The starting design was a 117-residue nanobody modelled against UPF0758 protein CT0611 from Chlorobaculum tepidum, where it sat across a loop near the target's N terminus and a helix near its C terminus. All structures and binding effects described here were inferred by computation, not observed in experiments.

Target sequence: MNLKVKGARDVFEYMKGRIPDETKEHLFVLFLSTKNQILRHETITIGTLTASLIHPREIFKAAIRESAHSIILVHNHPSGDVQPSNADKQVTSILKKAGDLLQIELLDHVIVGNNDWFSFRDHALL

Starting nanobody: QLQLVESGGGLVQAGGSLRLSCTASGSIAAMGWFRQGPGKEREFVAADTGDMGSLHYVDSVKGRFTISRDNAKNTLYLQMNSLKSEDTAVYYCAARDYGYEYTYDHWGKGTRVTVSS

This is the structural model for those sequences.
Amino acid sequence: MNLKVKGARDVFEYMKGRIPDETKEHLFVLFLSTKNQILRHETITIGTLTASLIHPREIFKAAIRESAHSIILVHNHPSGDVQPSNADKQVTSILKKAGDLLQIELLDHVIVGNNDWFSFRDHALL
Amino acid sequence: QLQLVESGGGLVQAGGSLRLSCTASGSIAAMGWFRQGPGKEREFVAADTGDMGSLHYVDSVKGRFTISRDNAKNTLYLQMNSLKSEDTAVYYCAARDYGYEYTYDHWGKGTRVTVSS
Repeated sequence: MNLKVKGARDVFEYMKGRIPDETKEHLFVLFLSTKNQILRHETITIGTLTASLIHPREIFKAAIRESAHSIILVHNHPSGDVQPSNADKQVTSILKKAGDLLQIELLDHVIVGNNDWFSFRDHALL
Repeated sequence: QLQLVESGGGLVQAGGSLRLSCTASGSIAAMGWFRQGPGKEREFVAADTGDMGSLHYVDSVKGRFTISRDNAKNTLYLQMNSLKSEDTAVYYCAARDYGYEYTYDHWGKGTRVTVSS
């Protein structure tokens, strides 16, 4: 059953129980339908996020294979501090530009902590 | 169609306080504040997204600024305390419906805040 997401809270709730090792930083992509239903998610990296580890070609190849209309980035900060790092902002900018070109929109980047989240969209960074 | 009217701007000394108001002509899910300082790009300040009272702030104003909302009056408030010279800007109210399919597409004309040393 595919969960429909309306906003960042739904993304946070979806990720509960889906992060294999919360002591490590993970970056995920969610692939969404035209109705904002989560088709599936995929782990992009495990470990400290840097822009050099992100390959837009591979992310959007997967998005095309899934017939995704749009994508959402999600990552966790094991510290629980959900403020975006400069690397988080750089990765978001790269994937936003790639998505705009390919018309597979990056709707949000959601950083999840223990009991809270930070939405790039809700902070007008997207 | 939807109209947003800001008020409450003015001249204040550093360390002082101001309260901004934004009244919408109708109900809308998310309302927020943006600001544009001299020679700078417009930046996000704070928002109430309307999803169970979810409040969001840019890091530089956390602990100093508080937003609140009176739904009966369709009014969003920004209480600005411990003002600094870098808070000098035109403050804009903005609004959108809830969800990923909507963007901030309703904007007020702005209210000027000047923080003097």

Residues are numbered sequentially along each chain, not by an antibody scheme. Binder Y100 lay among target V5, K6, G7, I72, L107, D108 and R121, hydrogen bonding to K6, A8, D108 and R121, while binder Y98 rested on G7. Binder R96 formed a salt bridge with target D122, close to the like-charged R121, and binder F44, T49 and H56 covered the target from D122 to A124.

The first candidate, A to G at position 29, was predicted to reduce affinity compared with the starting design. Neither residue made steady contact with the target, so direct contacts did not explain the decline, although binder Y100 lost its backbone hydrogen bond to target R121. The start remained the parent sequence, the best design so far on which each new candidate was built.

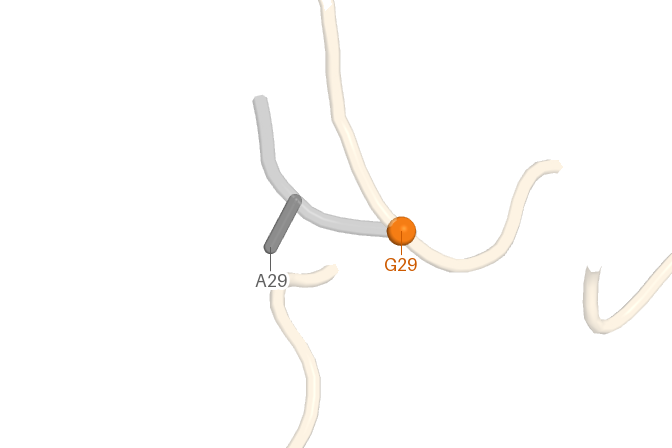
A to G at position 29, with no target residue near enough to draw; close-ups show the old side chain in gray, the new in orange and target residues in blue. Each close-up shows one of several predicted models, with close polar atoms joined by dashes; only those that persist from model to model count as bonds in the text.

For the mutation A to Y at position 29, predicted binding improved relative to the parent sequence. The tyrosine lay against target D122 and hydrogen bonded to it, suggesting that a long, polar side chain could reach a helix that alanine and glycine could not. Elsewhere, binder D51 gained a salt bridge with target R9 and contact with W117, while binder Y102 lost its backbone bond to R121. Y29 was carried forward.

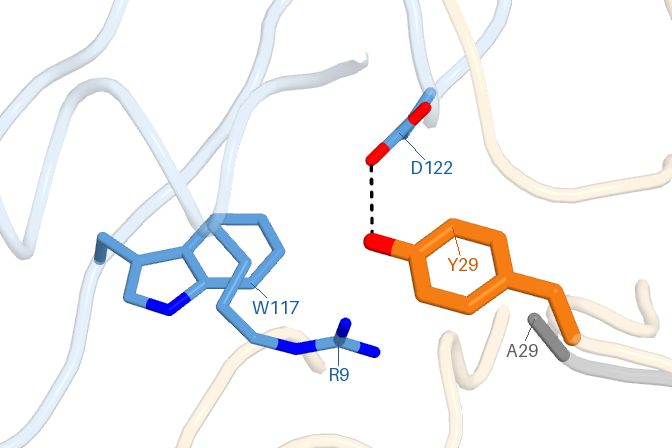
A to Y at position 29, with the old binder laid onto the new pose beside target R9, W117 and D122.

With M to N at position 52 and Y to R at position 104, modelled binding was far worse. Binder M52 had only grazed target N115 and D116, whereas Y104 had hydrogen bonded to the backbone of target D122. This candidate could not be placed reliably, so neither mutation could be singled out, and both were dropped.

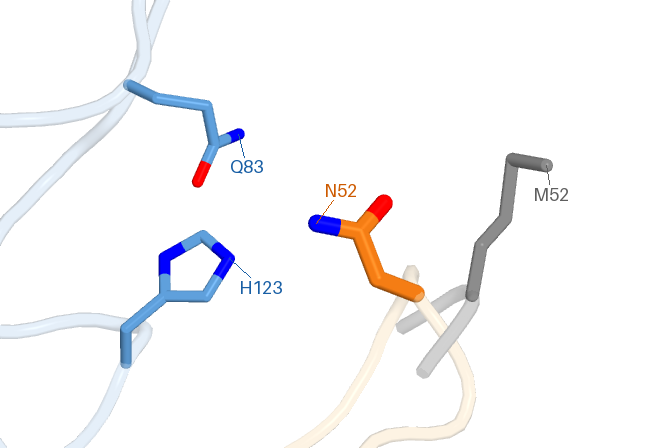
M to N at position 52, with the old binder laid onto the new pose beside target Q83 and H123.

Pairing M to N at position 52 with G to N at position 53 held predicted binding about steady. Binder N52 hydrogen bonded to the backbone of target N115 and met D116 and W117, while N53 lay against V82 and D116. Binder Y98, however, lost its hydrogen bonds to target D10, perhaps cancelling those gains. The tolerance of N52 here cast suspicion on R104 in the previous candidate. The parent sequence was retained.

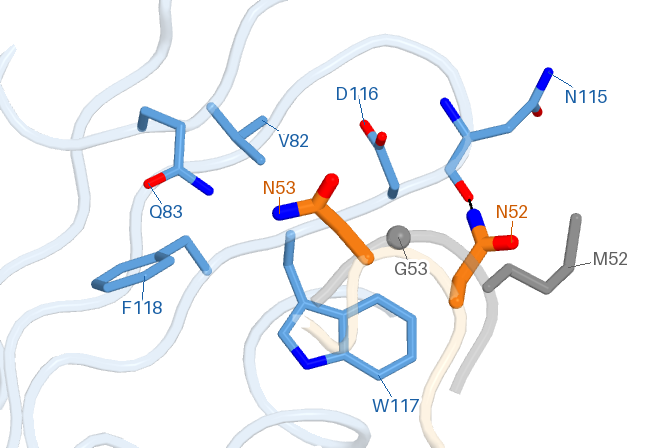
M to N at position 52 and G to N at position 53, with target V82, Q83 and N115 through F118.

The next mutation was G to N at position 99, and the computed outcome was a large decline in binding. The glycine had sat between binder Y98 and Y100, just brushing target K6 and G7. No dependable pose emerged with asparagine, and it was rejected. The loop may have needed glycine's small size or backbone freedom to seat its flanking tyrosines.

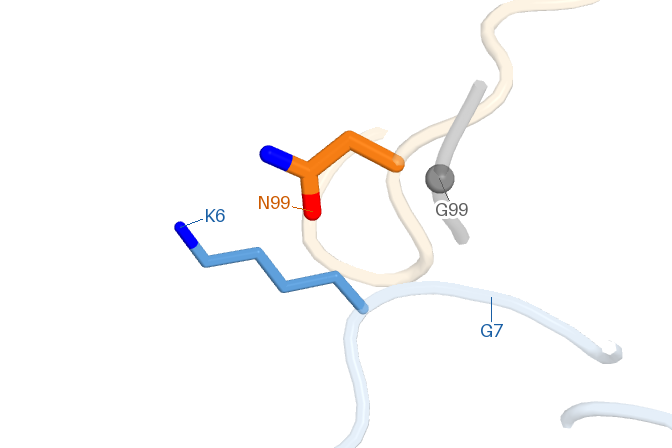
G to N at position 99, with target K6 and G7.

D to Y at position 51 was predicted to reduce affinity greatly compared with the parent sequence. The aspartate had paired with target R9 and rested against W117. The tyrosine candidate had no trustworthy placement, plausibly because a bulky neutral ring could not replace a carboxylate beside arginine. D51 stayed.

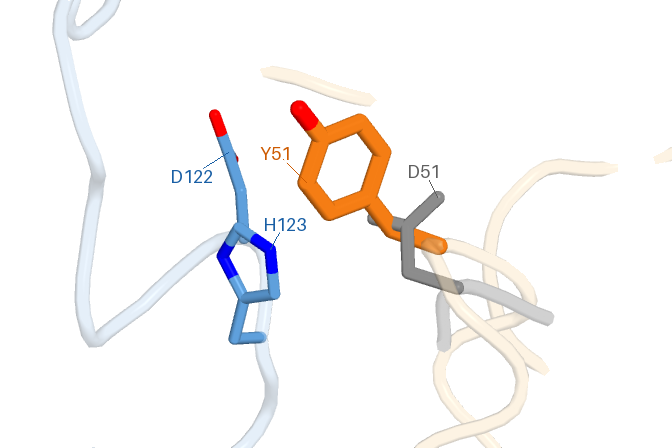
D to Y at position 51, with the old binder laid onto the new pose beside target D122 and H123.

For Y to H at position 104, predicted binding was much weaker, and the parent sequence stood. Tyrosine had hydrogen bonded to the backbone of target D122, which the shorter histidine may have been unable to reach. The model gave no reliable arrangement in which to check this, as had also happened when arginine occupied the position.

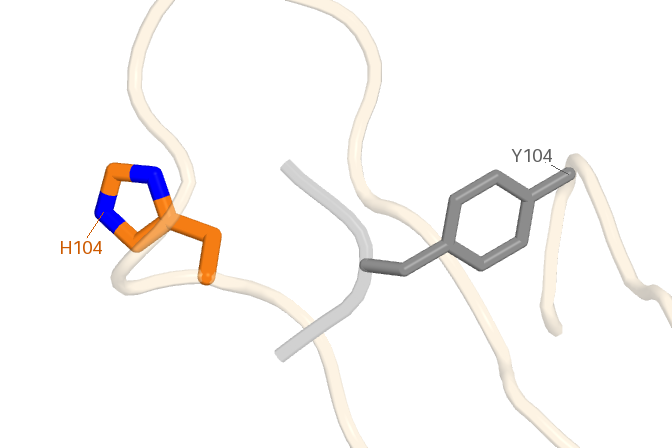
Y to H at position 104, with the old binder laid onto the new pose and no target residue near enough to draw.

With M to H at position 52 and T to D at position 103, modelled binding was better. Binder H52 settled against target D116 and W117, where methionine had made only glancing contact with N115 and D116. Binder D103 formed a salt bridge with target R121, whereas threonine had lacked a steady partner. Either the ring's packing or the added negative charge could have helped, and the two entered the parent sequence together.

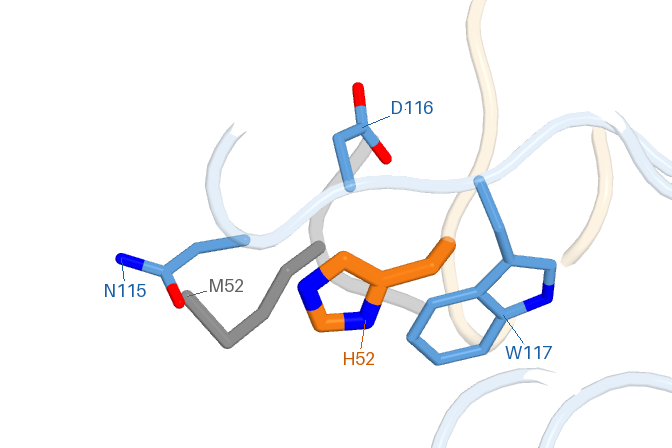
M to H at position 52, with target N115, D116 and W117.

G to F at position 53 made predicted binding deteriorate. In the updated parent sequence, the glycine backbone hydrogen bonded to target D116 and to the backbone of W117. Phenylalanine leaned on D116 but made neither bond, and binder H52 lost contact with W117. The large side chain probably kept the loop from lying close along this target strand, and it was discarded.

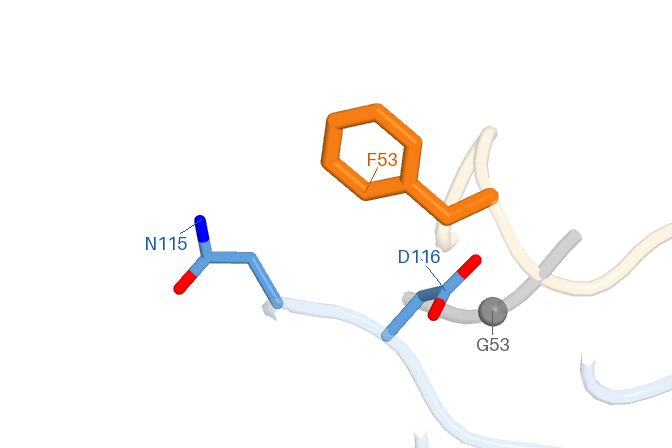
G to F at position 53, with the old binder laid onto the new pose beside target N115 and D116.

Another candidate carried Y to N at position 100, and the outcome was a steep fall in computed binding. Tyrosine had spanned target K6, G7, I72, D108 and R121, combining packing with hydrogen bonds. Asparagine merely skimmed K6 and N36, and the nanobody adopted a different pose. The site appeared to need a large ring with a polar tip, so Y100 remained.

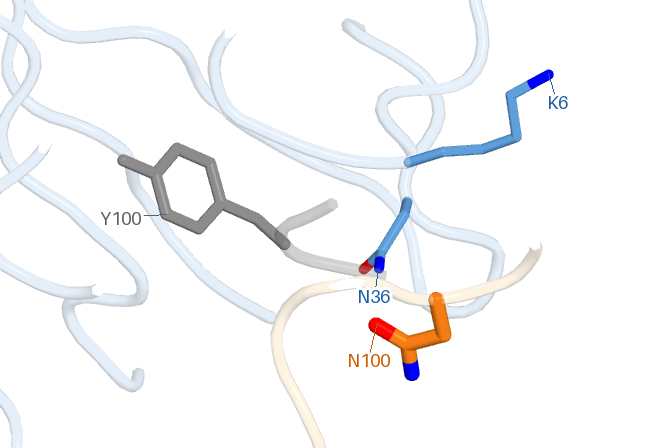
Y to N at position 100, with the old binder laid onto the new pose beside target K6 and N36.

G to V at position 53 was predicted to lower affinity compared with the parent sequence, and was not kept. Valine touched target V82 and D116 but gave up glycine's backbone bonds, and binder Y98 lost its bonds to target D10. Like phenylalanine, it seemed to trade hydrogen bonds for less useful packing. Asparagine may have been tolerated earlier because that parent sequence had no such bonds at position 53 to lose.

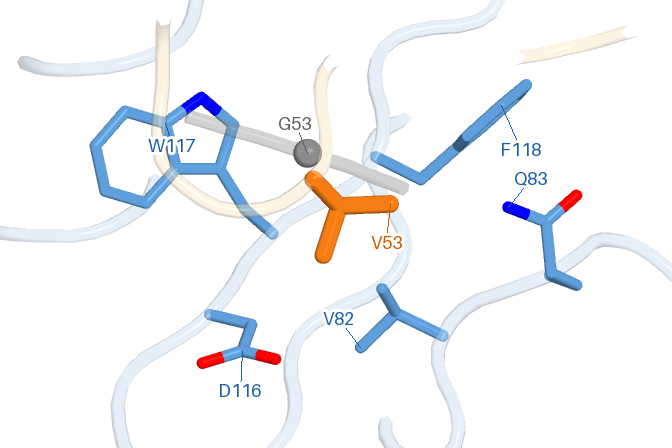
G to V at position 53, with target V82, Q83, D116, W117 and F118.

For A to S at position 47 together with D to I at position 48, predicted binding improved greatly. Alanine had scarcely reached target H123, but serine lay against it and hydrogen bonded to it. Isoleucine lightly touched H123, where aspartate had made no steady contact. Binder S54 exchanged a backbone bond to H123 for a side-chain one, and binder H52 gained a bond to the backbone of target W117. Small hydroxyl groups seemed to suit the target histidine, although replacing the charged D48 may also have mattered. Both mutations were carried forward.

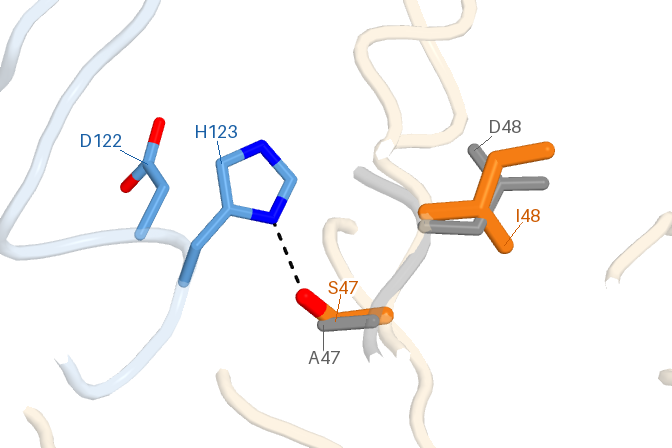
A to S at position 47 and D to I at position 48, with target D122 and H123.

With Y to W at position 98, modelled binding was far worse. Tyrosine had lain along target K6, G7 and R9, hydrogen bonding to the backbones of G7, R9 and D10 and to the D10 side chain. Tryptophan instead met K4, V5 and K6, the pose shifted, and binder S47 lost its bond to target H123. A larger ring without the hydroxyl apparently could not serve this polar site at the start of a helix. Y98 was retained.

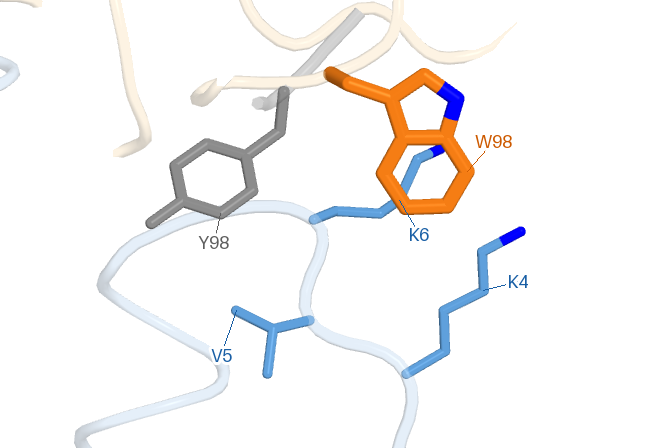
Y to W at position 98, with the old binder laid onto the new pose beside target K4, V5 and K6.

Combining L to E at position 55 with Y to K at position 100 made predicted binding deteriorate sharply versus the parent sequence. Binder L55 had bonded to target Q83 through its backbone, while Y100 had filled the site around target I72 and D108. No credible pose was obtained, and both mutations were dropped. Loss of the tyrosine was the likelier cause, given the asparagine result at that position, but the effect of E55 was not isolated.

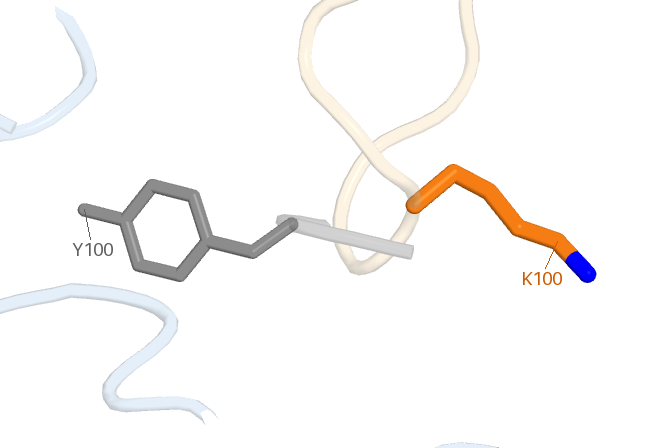
Y to K at position 100, with the old binder laid onto the new pose and no target residue near enough to draw.

The best design overall carried Y29, S47, I48, H52 and D103. It was predicted to bind far better than the start, with a confidently modelled interface.

Final nanobody: QLQLVESGGGLVQAGGSLRLSCTASGSIYAMGWFRQGPGKEREFVASITGDHGSLHYVDSVKGRFTISRDNAKNTLYLQMNSLKSEDTAVYYCAARDYGYEYDYDHWGKGTRVTVSS

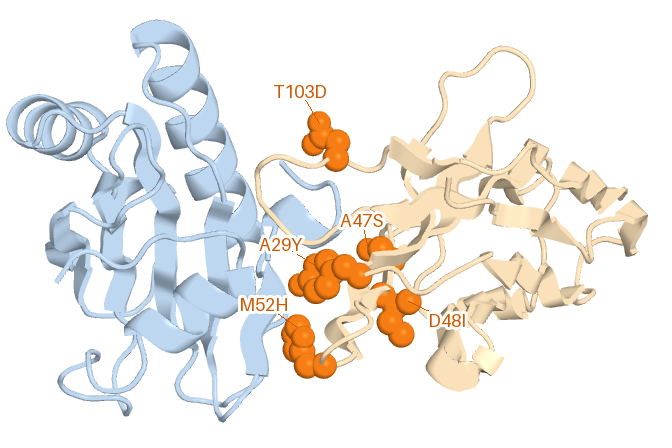
The whole final complex, with the target in pale blue, the binder in pale orange and side chains that differ from the start as orange spheres.

Against this target, the predictions favored tyrosines at binder positions 98 and 100, separated by glycine, to pack and hydrogen bond from target K6 to D10 and around D108. They favored surrounding target D122 with binder Y29, Y104 and the salt-bridging R96, although R96 was never varied, and meeting target R9 with an acidic residue at position 51. Binder S47 beside target H123 and H52 beside W117 were each favored as part of a pair, with I48 and D103 respectively, though the D103 salt bridge was absent from the final model. The predictions disfavored bulky side chains at position 53, asparagine at 99, loss of the charge at 51, and every replacement tried for the tyrosines at 98, 100 and 104, even by another aromatic ring.